# Mutations at a nanobody interface with a Gordonia DUF3145 protein

The target is a DUF3145 family protein from Gordonia, possibly a single domain of it. The site combines strands, the helices beside them and a short loop, and the binder is a 121-residue nanobody (VHH).

Target sequence: MGDRTPLQLQIVACPTAQAAAVLEIIDAYNLVLDADGDGDHGVLRLGEKYVDAEARCGSAEEVASRLHEAAPDASWECWEDPKYEWLGNLYQFTPELGLFTAECDGEGQPRFTASEVRQFTNMAAAGQDVDLARALGELHAQFLAKKIEQAKTGDRDRIAVPAED

Starting nanobody: QVQLVESGGGLVQAGGSLRLSCAASGFTSSFLYIHWYRQAPGKEREWVAAINIGFGDTHYADSVKGRFTISRDNAKNTVYLQMNSLKPEDTAVYYCNVGRRILVPSENSYWGQGTQVTVSA

Predicted starting complex, target first:
């Protein structure tokens, strides 16, 4: 697969001890802040979108894997846009909820097949409201939004990484 | 090629325990869930538990929470379902399934052959 598509990463929460590893991944995948290009390279921005407009298709899974290995206590979402036959792929993780993944549109919104919708109808009929919310990605979306709000309200949406010795 | 092999089913008295195994290989992604489902005669297949192969998070249906434990042996690519405090209502054929989504089975034939669990009163 040689096609390229936009890749987006948003870090929602991260322990200070793991922030350097996250920044290394951001640099390795040429991710830059969406708003104004280069920011301070020693500062991890929470709730801000990092983007590579022309990443190799499949990079979202690679970034997600590296984040899990290097920063397992971070909360984040990462997706790549659909392009031609390549479907968009969304990955959302929190230590509290685990992994959610789905095919997605260019805005990172989950998409579901007719068969999956039928399964959701069965879960609703069985009264499995929490399981349904999880399967739809609603638990992850709500949890991530809450953590972003908490970080911005507390003025803790930036994590400075100490200089290496 | 994905391959799933269940084992460990049997006959047990109510209150007893069994451990099911799902040997799972052939994955091209570490972001997959291994699910356990069960199907009693004349009923729809129902979800029981899931574990993510790479991330390790576990999830349980309310009907088995506290009684069943799902786990993985990373070295053996095997997922276990430890079933304790078994009830006659747990009688079913148990299947493992691999899929990308929590609580949603794969549409393709990534099902195992199933293993019978029978719980006598």
């Amino acid at each position: 697969m040689g096609d390229r598509t936009p890749l987006q990463l948003q870090i929602v929460a991260c322990p200070t001890a793991q922030a350097a590893a996250v920044l290394e991944i951001i640099d390795a995948y040429n991710l830059v802040l969406d708003a104004d290009g280069d920011g301070d390279h020693g500062v991890l921005r929470l709730g801000e979108k990092y983007v590579d407009a022309e990443a190799r298709c499949g990079s979202a899974e690679e970034v997600a894997s590296r984040l899990h290995e290097a920063a397992p206590d971070a909360s984040w979402e990462c997706w790549e846009d659909p392009k031609y036959e390549w479907l968009g792929n969304l990955y959302q993780f929190t230590p509290e909820l685990g992994l959610f993944t789905a095919e997605c549109d260019g805005e990172g919104q989950p998409r579901f097949t007719a068969s999956e919708v039928r399964q959701f109808t069965n879960m609703a009929a069985a009264g499995q409201d929490v399981d349904l919310a999880r399967a739809l990605g609603e638990l992850h979306a709500q949890f991530l939004a809450k953590k972003i709000e908490q970080a911005k309200t507390g003025d803790r949406d930036r994590i400075a990484v100490p200089a290496e010795d | 090629q994905v391959q799933l092999v269940e084992s460990g089913g049997g006959l047990v008295q109510a209150g007893g325990s069994l451990r099911l195994s799902c040997a799972a290989s052939g994955f091209t992604s570490s972001f997959l869930y291994i699910h356990w489902y069960r199907q009693a005669p004349g009923k729809e297949r129902e979800w029981v538990a899931a574990i993510n192969i790479g991330f390790g998070d576990t999830h349980y249906a309310d009907s088995v929470k506290g009684r069943f434990t799902i786990s993985r042996d990373n070295a053996k690519n095997t997922v276990y379902l430890q079933m304790n405090s078994l009830k006659p209502e747990d009688t079913a054929v148990y299947y493992c399934n691999v899929g990308r989504r929590i609580l949603v089975p794969s549409e393709n034939s990534y099902w195992g052959q199933g293993t019978q669990v029978t719980v006598s009163a």

All structures and effects described here are computed by a structure prediction model, and none is measured. Numbering is sequential along each chain rather than by an antibody scheme. Target residues are labelled as such; all others belong to the nanobody. Each mutant is built on and compared with the current lead, initially the starting design.

## CDR1, CDR2 and the surface around target L99

The first mutant combines S29V, Y33L and G54T. In CDR1, S29 grazes target E61 and Y33 hydrogen-bonds to the backbone of target L99, while G54 in CDR2 just reaches target H68. Predicted binding is reduced, and the mutant cannot be placed with confidence. Losing the ring at 33 or crowding the turn at 54 could each contribute.

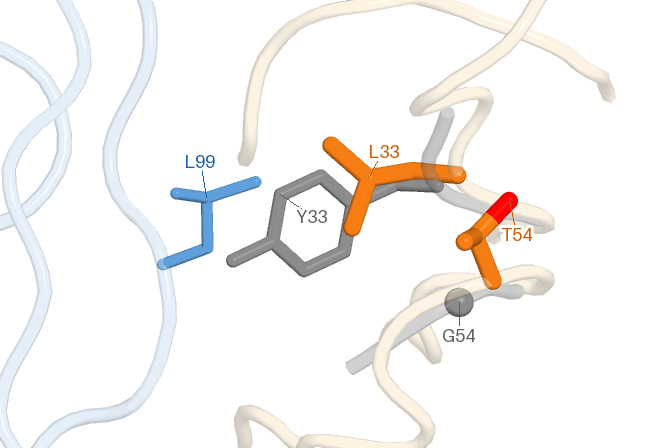
G54T and Y33L near target L99, with old side chains in gray, new ones in orange and target residues in blue. In every panel, a dashed line is a polar contact in that particular model; some don't hold up in repeat predictions, and the text doesn't count them.

F55P and D57H both alter CDR2, where F55 lies against target H68, W76, F93 and L99, and D57 against target G98. The pair underperforms in silico, with no reliable pose. Proline probably cannot cover this largely aromatic patch as phenylalanine does, although the histidine may also matter.

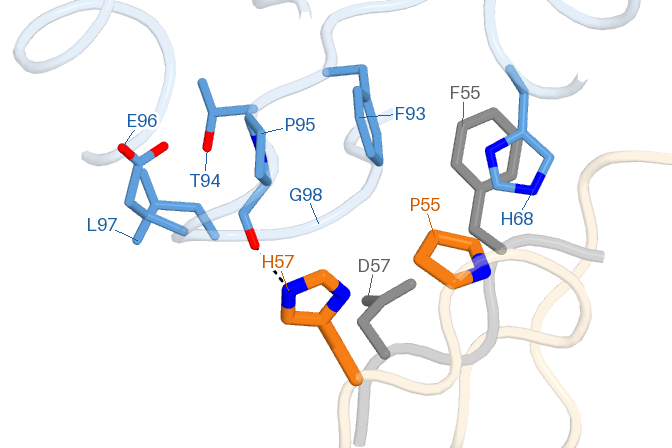
F55P and D57H with target H68, F93, L97 and G98.

N52D and I102P change two residues with only marginal contacts, N52 in CDR2 with target L99 and I102 in CDR3 with target R134 and A135. This mutant is a far poorer predicted binder, and its placement is uncertain. The original contacts do not explain so large an effect; a charge beside leucine or a proline-distorted CDR3 might.

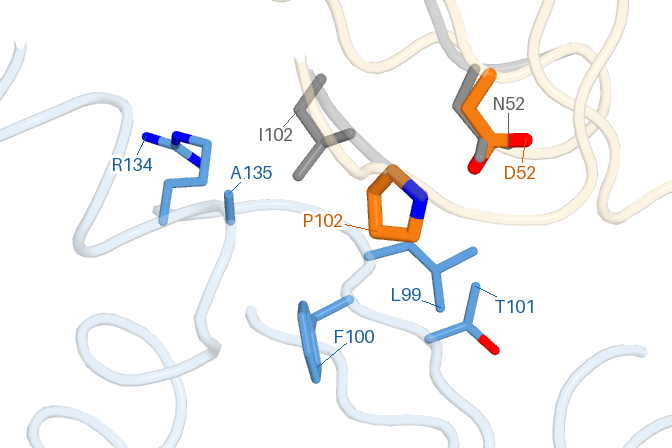
I102P and N52D with target L99, F100, T101, R134 and A135.

F31S, D57S and E107I span all three CDRs. F31 rests on target E61, A64, S65, Y91 and L99, D57 meets target G98, and E107 touches and hydrogen-bonds to target S115. The combination is predicted to weaken binding. Without a dependable pose, the loss cannot be traced to any one of these contacts.

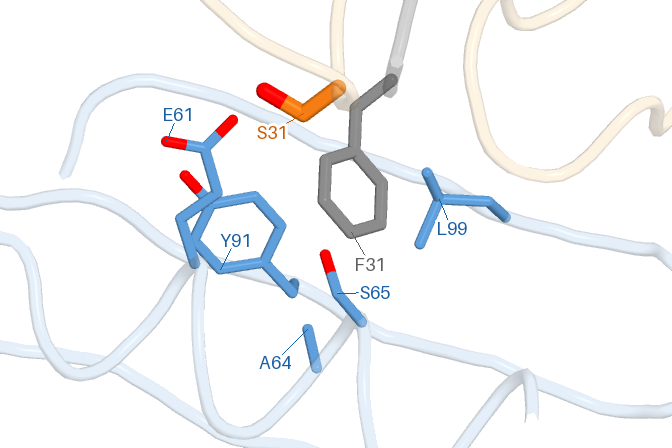
F31S with target E61, A64, S65, Y91 and L99.

F55L replaces the ring on the patch around target F93, and P105A replaces a CDR3 proline that leans on target Q119. Together they are predicted to be deleterious, and no convincing complex emerges. Leucine remains hydrophobic but may lack the flat face that suits these aromatic neighbours.

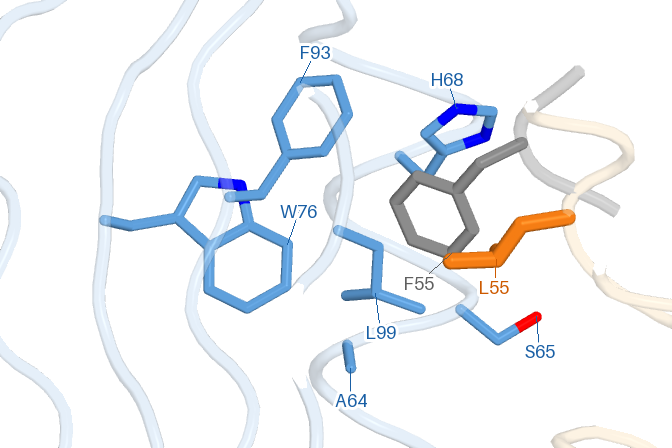
F55L with target A64, S65, H68, W76, F93 and L99.

## CDR3 along the target helices, with neighbouring loops

The next mutant carries F31N, L103I and P105A. F31 covers the area around target E61 and Y91, L103 sits against target M123, D131, R134 and A135, and P105 against target Q119. It outperforms the starting design in silico and becomes the current lead.

I103 keeps the same partners, whereas N31 makes only light contact. A105 forms a backbone hydrogen bond to target Q119, plausibly because alanine has the amide hydrogen that proline lacks. CDR2 also resettles: F55 trades target W76 and F93 for S65, and D57 hydrogen-bonds to target H68. No mutation is isolated, but the presence of P105A here casts suspicion on F55L in the previous mutant.

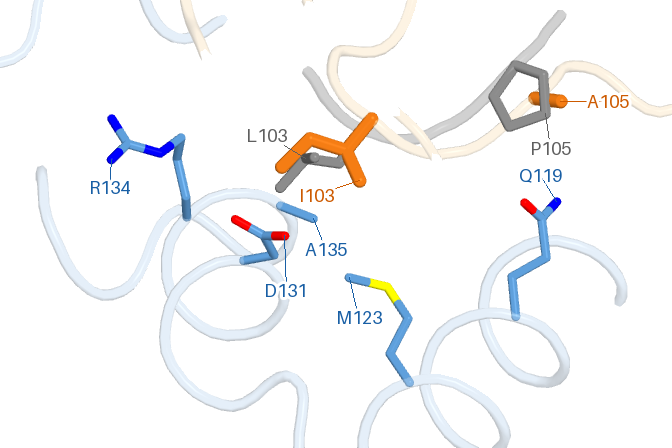
L103I and P105A with target Q119, M123, D131, R134 and A135.

N52A and S106G shorten two polar residues. N52 only brushes target L99, and S106 in CDR3 has no consistent partner. Predicted binding is greatly improved, and both mutations are carried forward.

A52 and Y33 now pack against target L99, N31 settles on target Y91, and S29 hydrogen-bonds to target E61, while D57 gives up its bond to target H68. A small nonpolar residue at 52 may let the loops close around the leucine. G106 hardly reaches target E116, so any benefit from it probably comes through backbone freedom.

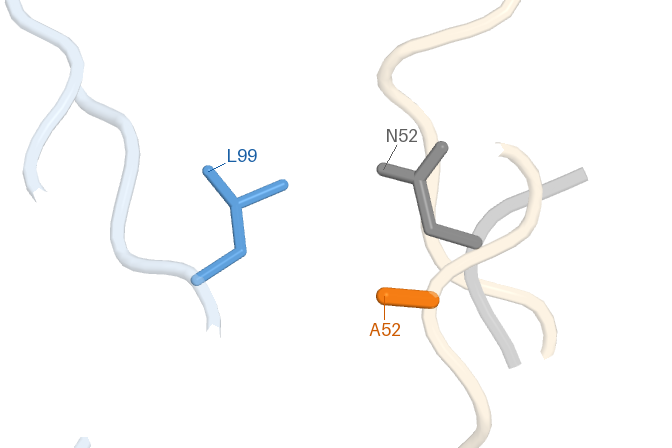
N52A beside target L99.

D57I and R101I exchange charged residues for hydrophobic ones. In the current lead, D57 contacts target G98 and hydrogen-bonds to the backbone of target L99. R101 in CDR3 lies on target A102 and forms salt bridges with target E103 and E116. The mutant is a poorer predicted binder.

I57 reaches target H68, F93, G98 and L99, and I101 reaches target A102, F112, E116 and A135. This broader packing apparently fails to repay the lost polar interactions, which also include the bond from S29 to target E61.

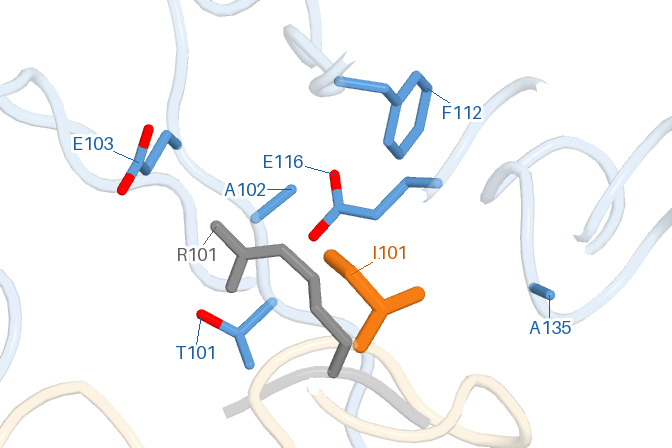
R101I with target T101, A102, E103, F112, E116 and A135.

## The aromatic patch and the edges of the site

Y33F removes a hydroxyl and F55Y adds one. Y33 both packs on target L99 and hydrogen-bonds to its backbone, while F55 contacts target A64, H68, W76, F93 and L99. The pair is predicted to strengthen binding and becomes the current lead.

F33 retains the packing, so the hydrogen bond at 33 appears dispensable in this setting. Y55 stays on target H68, F93 and L99 and gains a hydrogen bond to the backbone of target A64, which may anchor the ring. R101 loses its salt bridge to target E103 but keeps that to target E116.

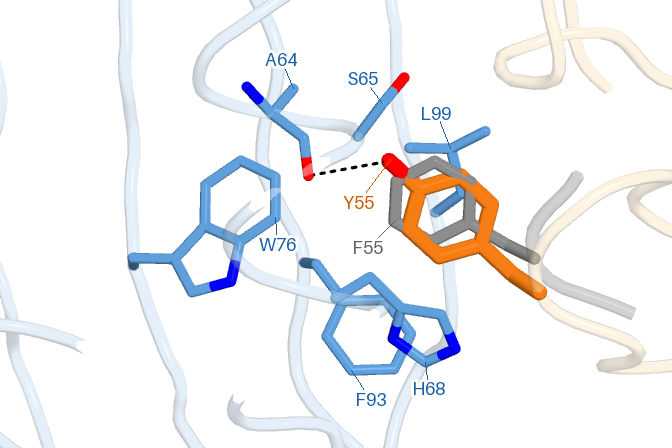
F55Y with target A64, S65, H68, W76, F93 and L99.

S29E, I102V and A105G affect a hydrogen bond to target E61, packing on target R134 and a backbone bond to target Q119, respectively. Predicted binding is sharply reduced.

V102 and G105 preserve their contacts, but E29 loses the hydrogen bond, and A52 and E107 come away from target L99 and T113. Repulsion between E29 and target E61 is a plausible cause, as is a looser CDR3.

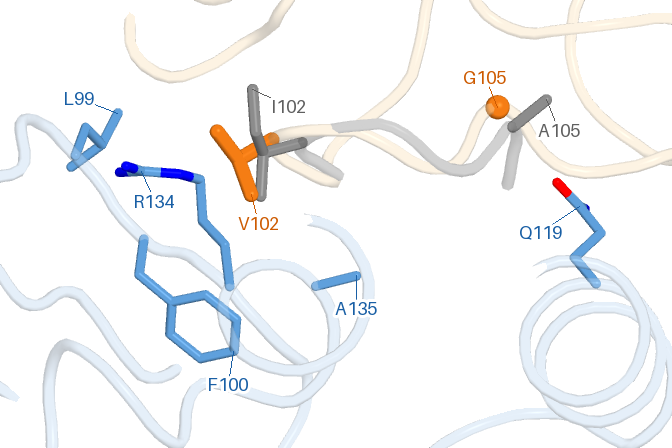
I102V and A105G with target L99, F100, Q119, R134 and A135.

Y55F and D57N modify the CDR2 side chains that hydrogen-bond to the backbone of target A64 and L99. This mutant underperforms the current lead in silico.

F55 regains target W76 and N57 stays on target G98, but both hydrogen bonds disappear, as does the packing of A52 on target L99. The result suggests that these bonds matter, without separating their contributions.

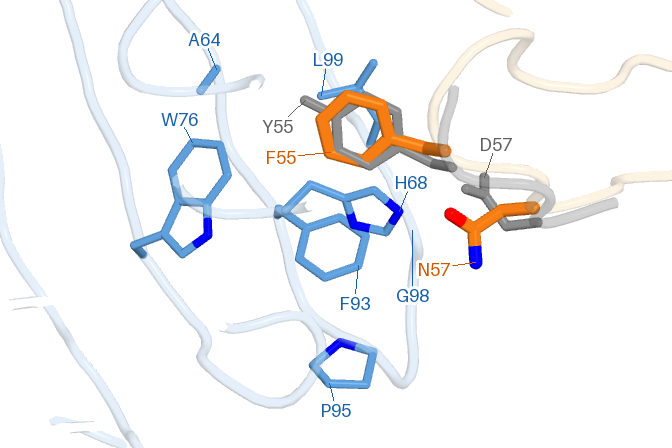
Y55F and D57N with target A64, H68, W76, F93, G98 and L99.

S29R replaces the serine bonded to target E61. R100S shortens a CDR3 residue that hydrogen-bonds to target N89, to target T101 through its own backbone, and to the backbone of target A102. The combination is predicted to be strongly deleterious and yields no trustworthy pose. Serine is probably too short to sustain that network, and arginine at 29 may be too bulky despite its complementary charge.

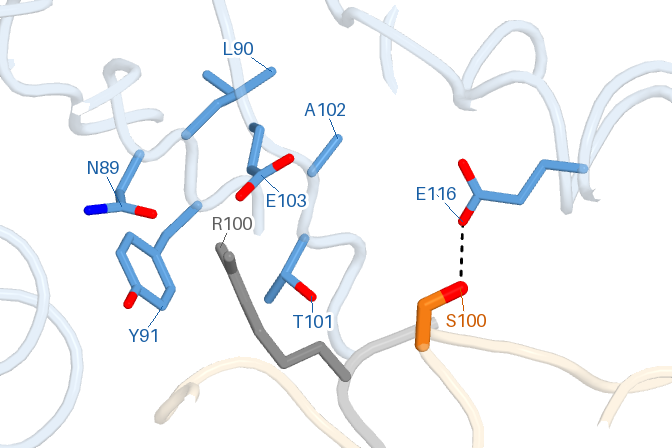
R100S with target N89, Y91, T101, A102 and E103.

D57L, A105Q and E107F alter residues that bond to the target L99 backbone, bond to target Q119 and rest on target T113, respectively. The mutant is a much poorer predicted binder, with no well-defined placement. Leucine cannot make the aspartate's hydrogen bond, and the larger CDR3 side chains may crowd the interface.

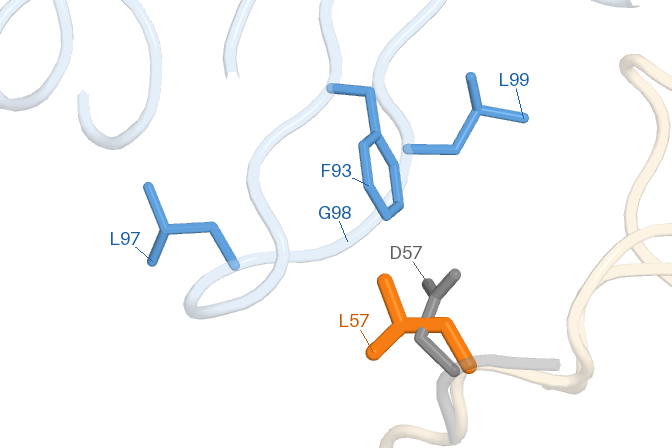
D57L in superposed models, with target F93, L97, G98 and L99.

Y55L removes the ring that contacts target H68, F93 and L99 and bonds to target A64, while V104S changes a CDR3 residue lying on target Q119 and F120. Together they are predicted to weaken binding severely, and the pose is unresolved. The likely cost is poorer nonpolar packing at two separate parts of the site.

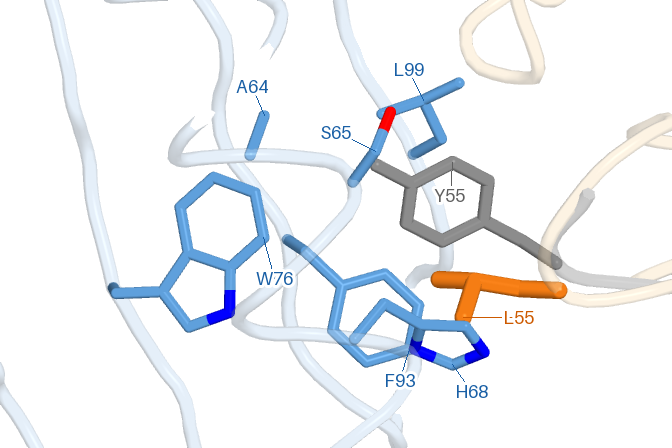
Y55L in superposed models, with target A64, S65, H68, W76, F93 and L99.

D57L is also combined with H59A and E107D. D57 contacts target G98 and L99, H59 in CDR2 lies against target R134, and E107 against target T113. Predicted binding is greatly reduced.

The nanobody shifts, bringing L57 onto target H68, Y91 and L99 and leaving A59 and D107 with only glancing contacts. S29, S30 and N31 lose hydrogen bonds to target E61 and S65. New packing elsewhere, including N31 on target W86, apparently does not compensate.

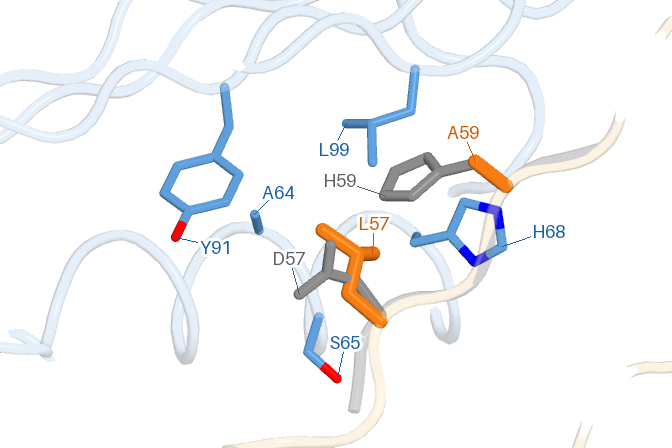
D57L and H59A in superposed models, with target A64, S65, H68, Y91 and L99.

## The resulting interface

The best design is the lead obtained with Y33F and F55Y, which also carries F31N, N52A, L103I, P105A and S106G. It is a far better predicted binder than the starting nanobody, and its interface is modelled with confidence.

Final nanobody: QVQLVESGGGLVQAGGSLRLSCAASGFTSSNLFIHWYRQAPGKEREWVAAIAIGYGDTHYADSVKGRFTISRDNAKNTVYLQMNSLKPEDTAVYYCNVGRRIIVAGENSYWGQGTQVTVSA

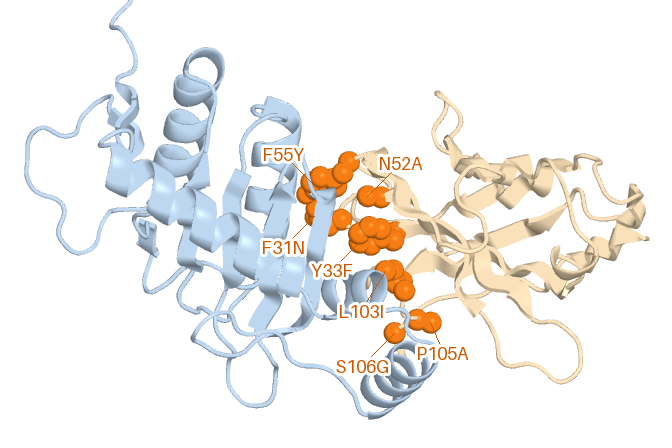
The final complex, with the target in pale blue, the nanobody in pale orange and side chains that differ from the start as orange spheres.

Because the mutations come in groups, preferences at single positions are inferences. The predictions favor surrounding target L99 with an aromatic ring at 33, a small nonpolar residue at 52 and tyrosine at 55, which also covers target H68 and F93 and bonds to the backbone of target A64. Aspartate at 57 bonds to the target L99 backbone, and every mutant replacing it underperforms in silico. Compact polar residues at 29 to 31 suit target E61 and S65.

In CDR3, the predictions favor arginines at 100 and 101 for target N89 and E116, and branched hydrophobic residues at 102 to 104 against target R134, M123 and F120. Alanine at 105 leaves the backbone free to bond to target Q119, with glycine following at 106. The changes to avoid are those found in poorer predicted binders: loss of the ring at 55, charge at 29 or 52, proline at 102, and hydrophobic replacements that sacrifice the polar contacts at 57 and 101.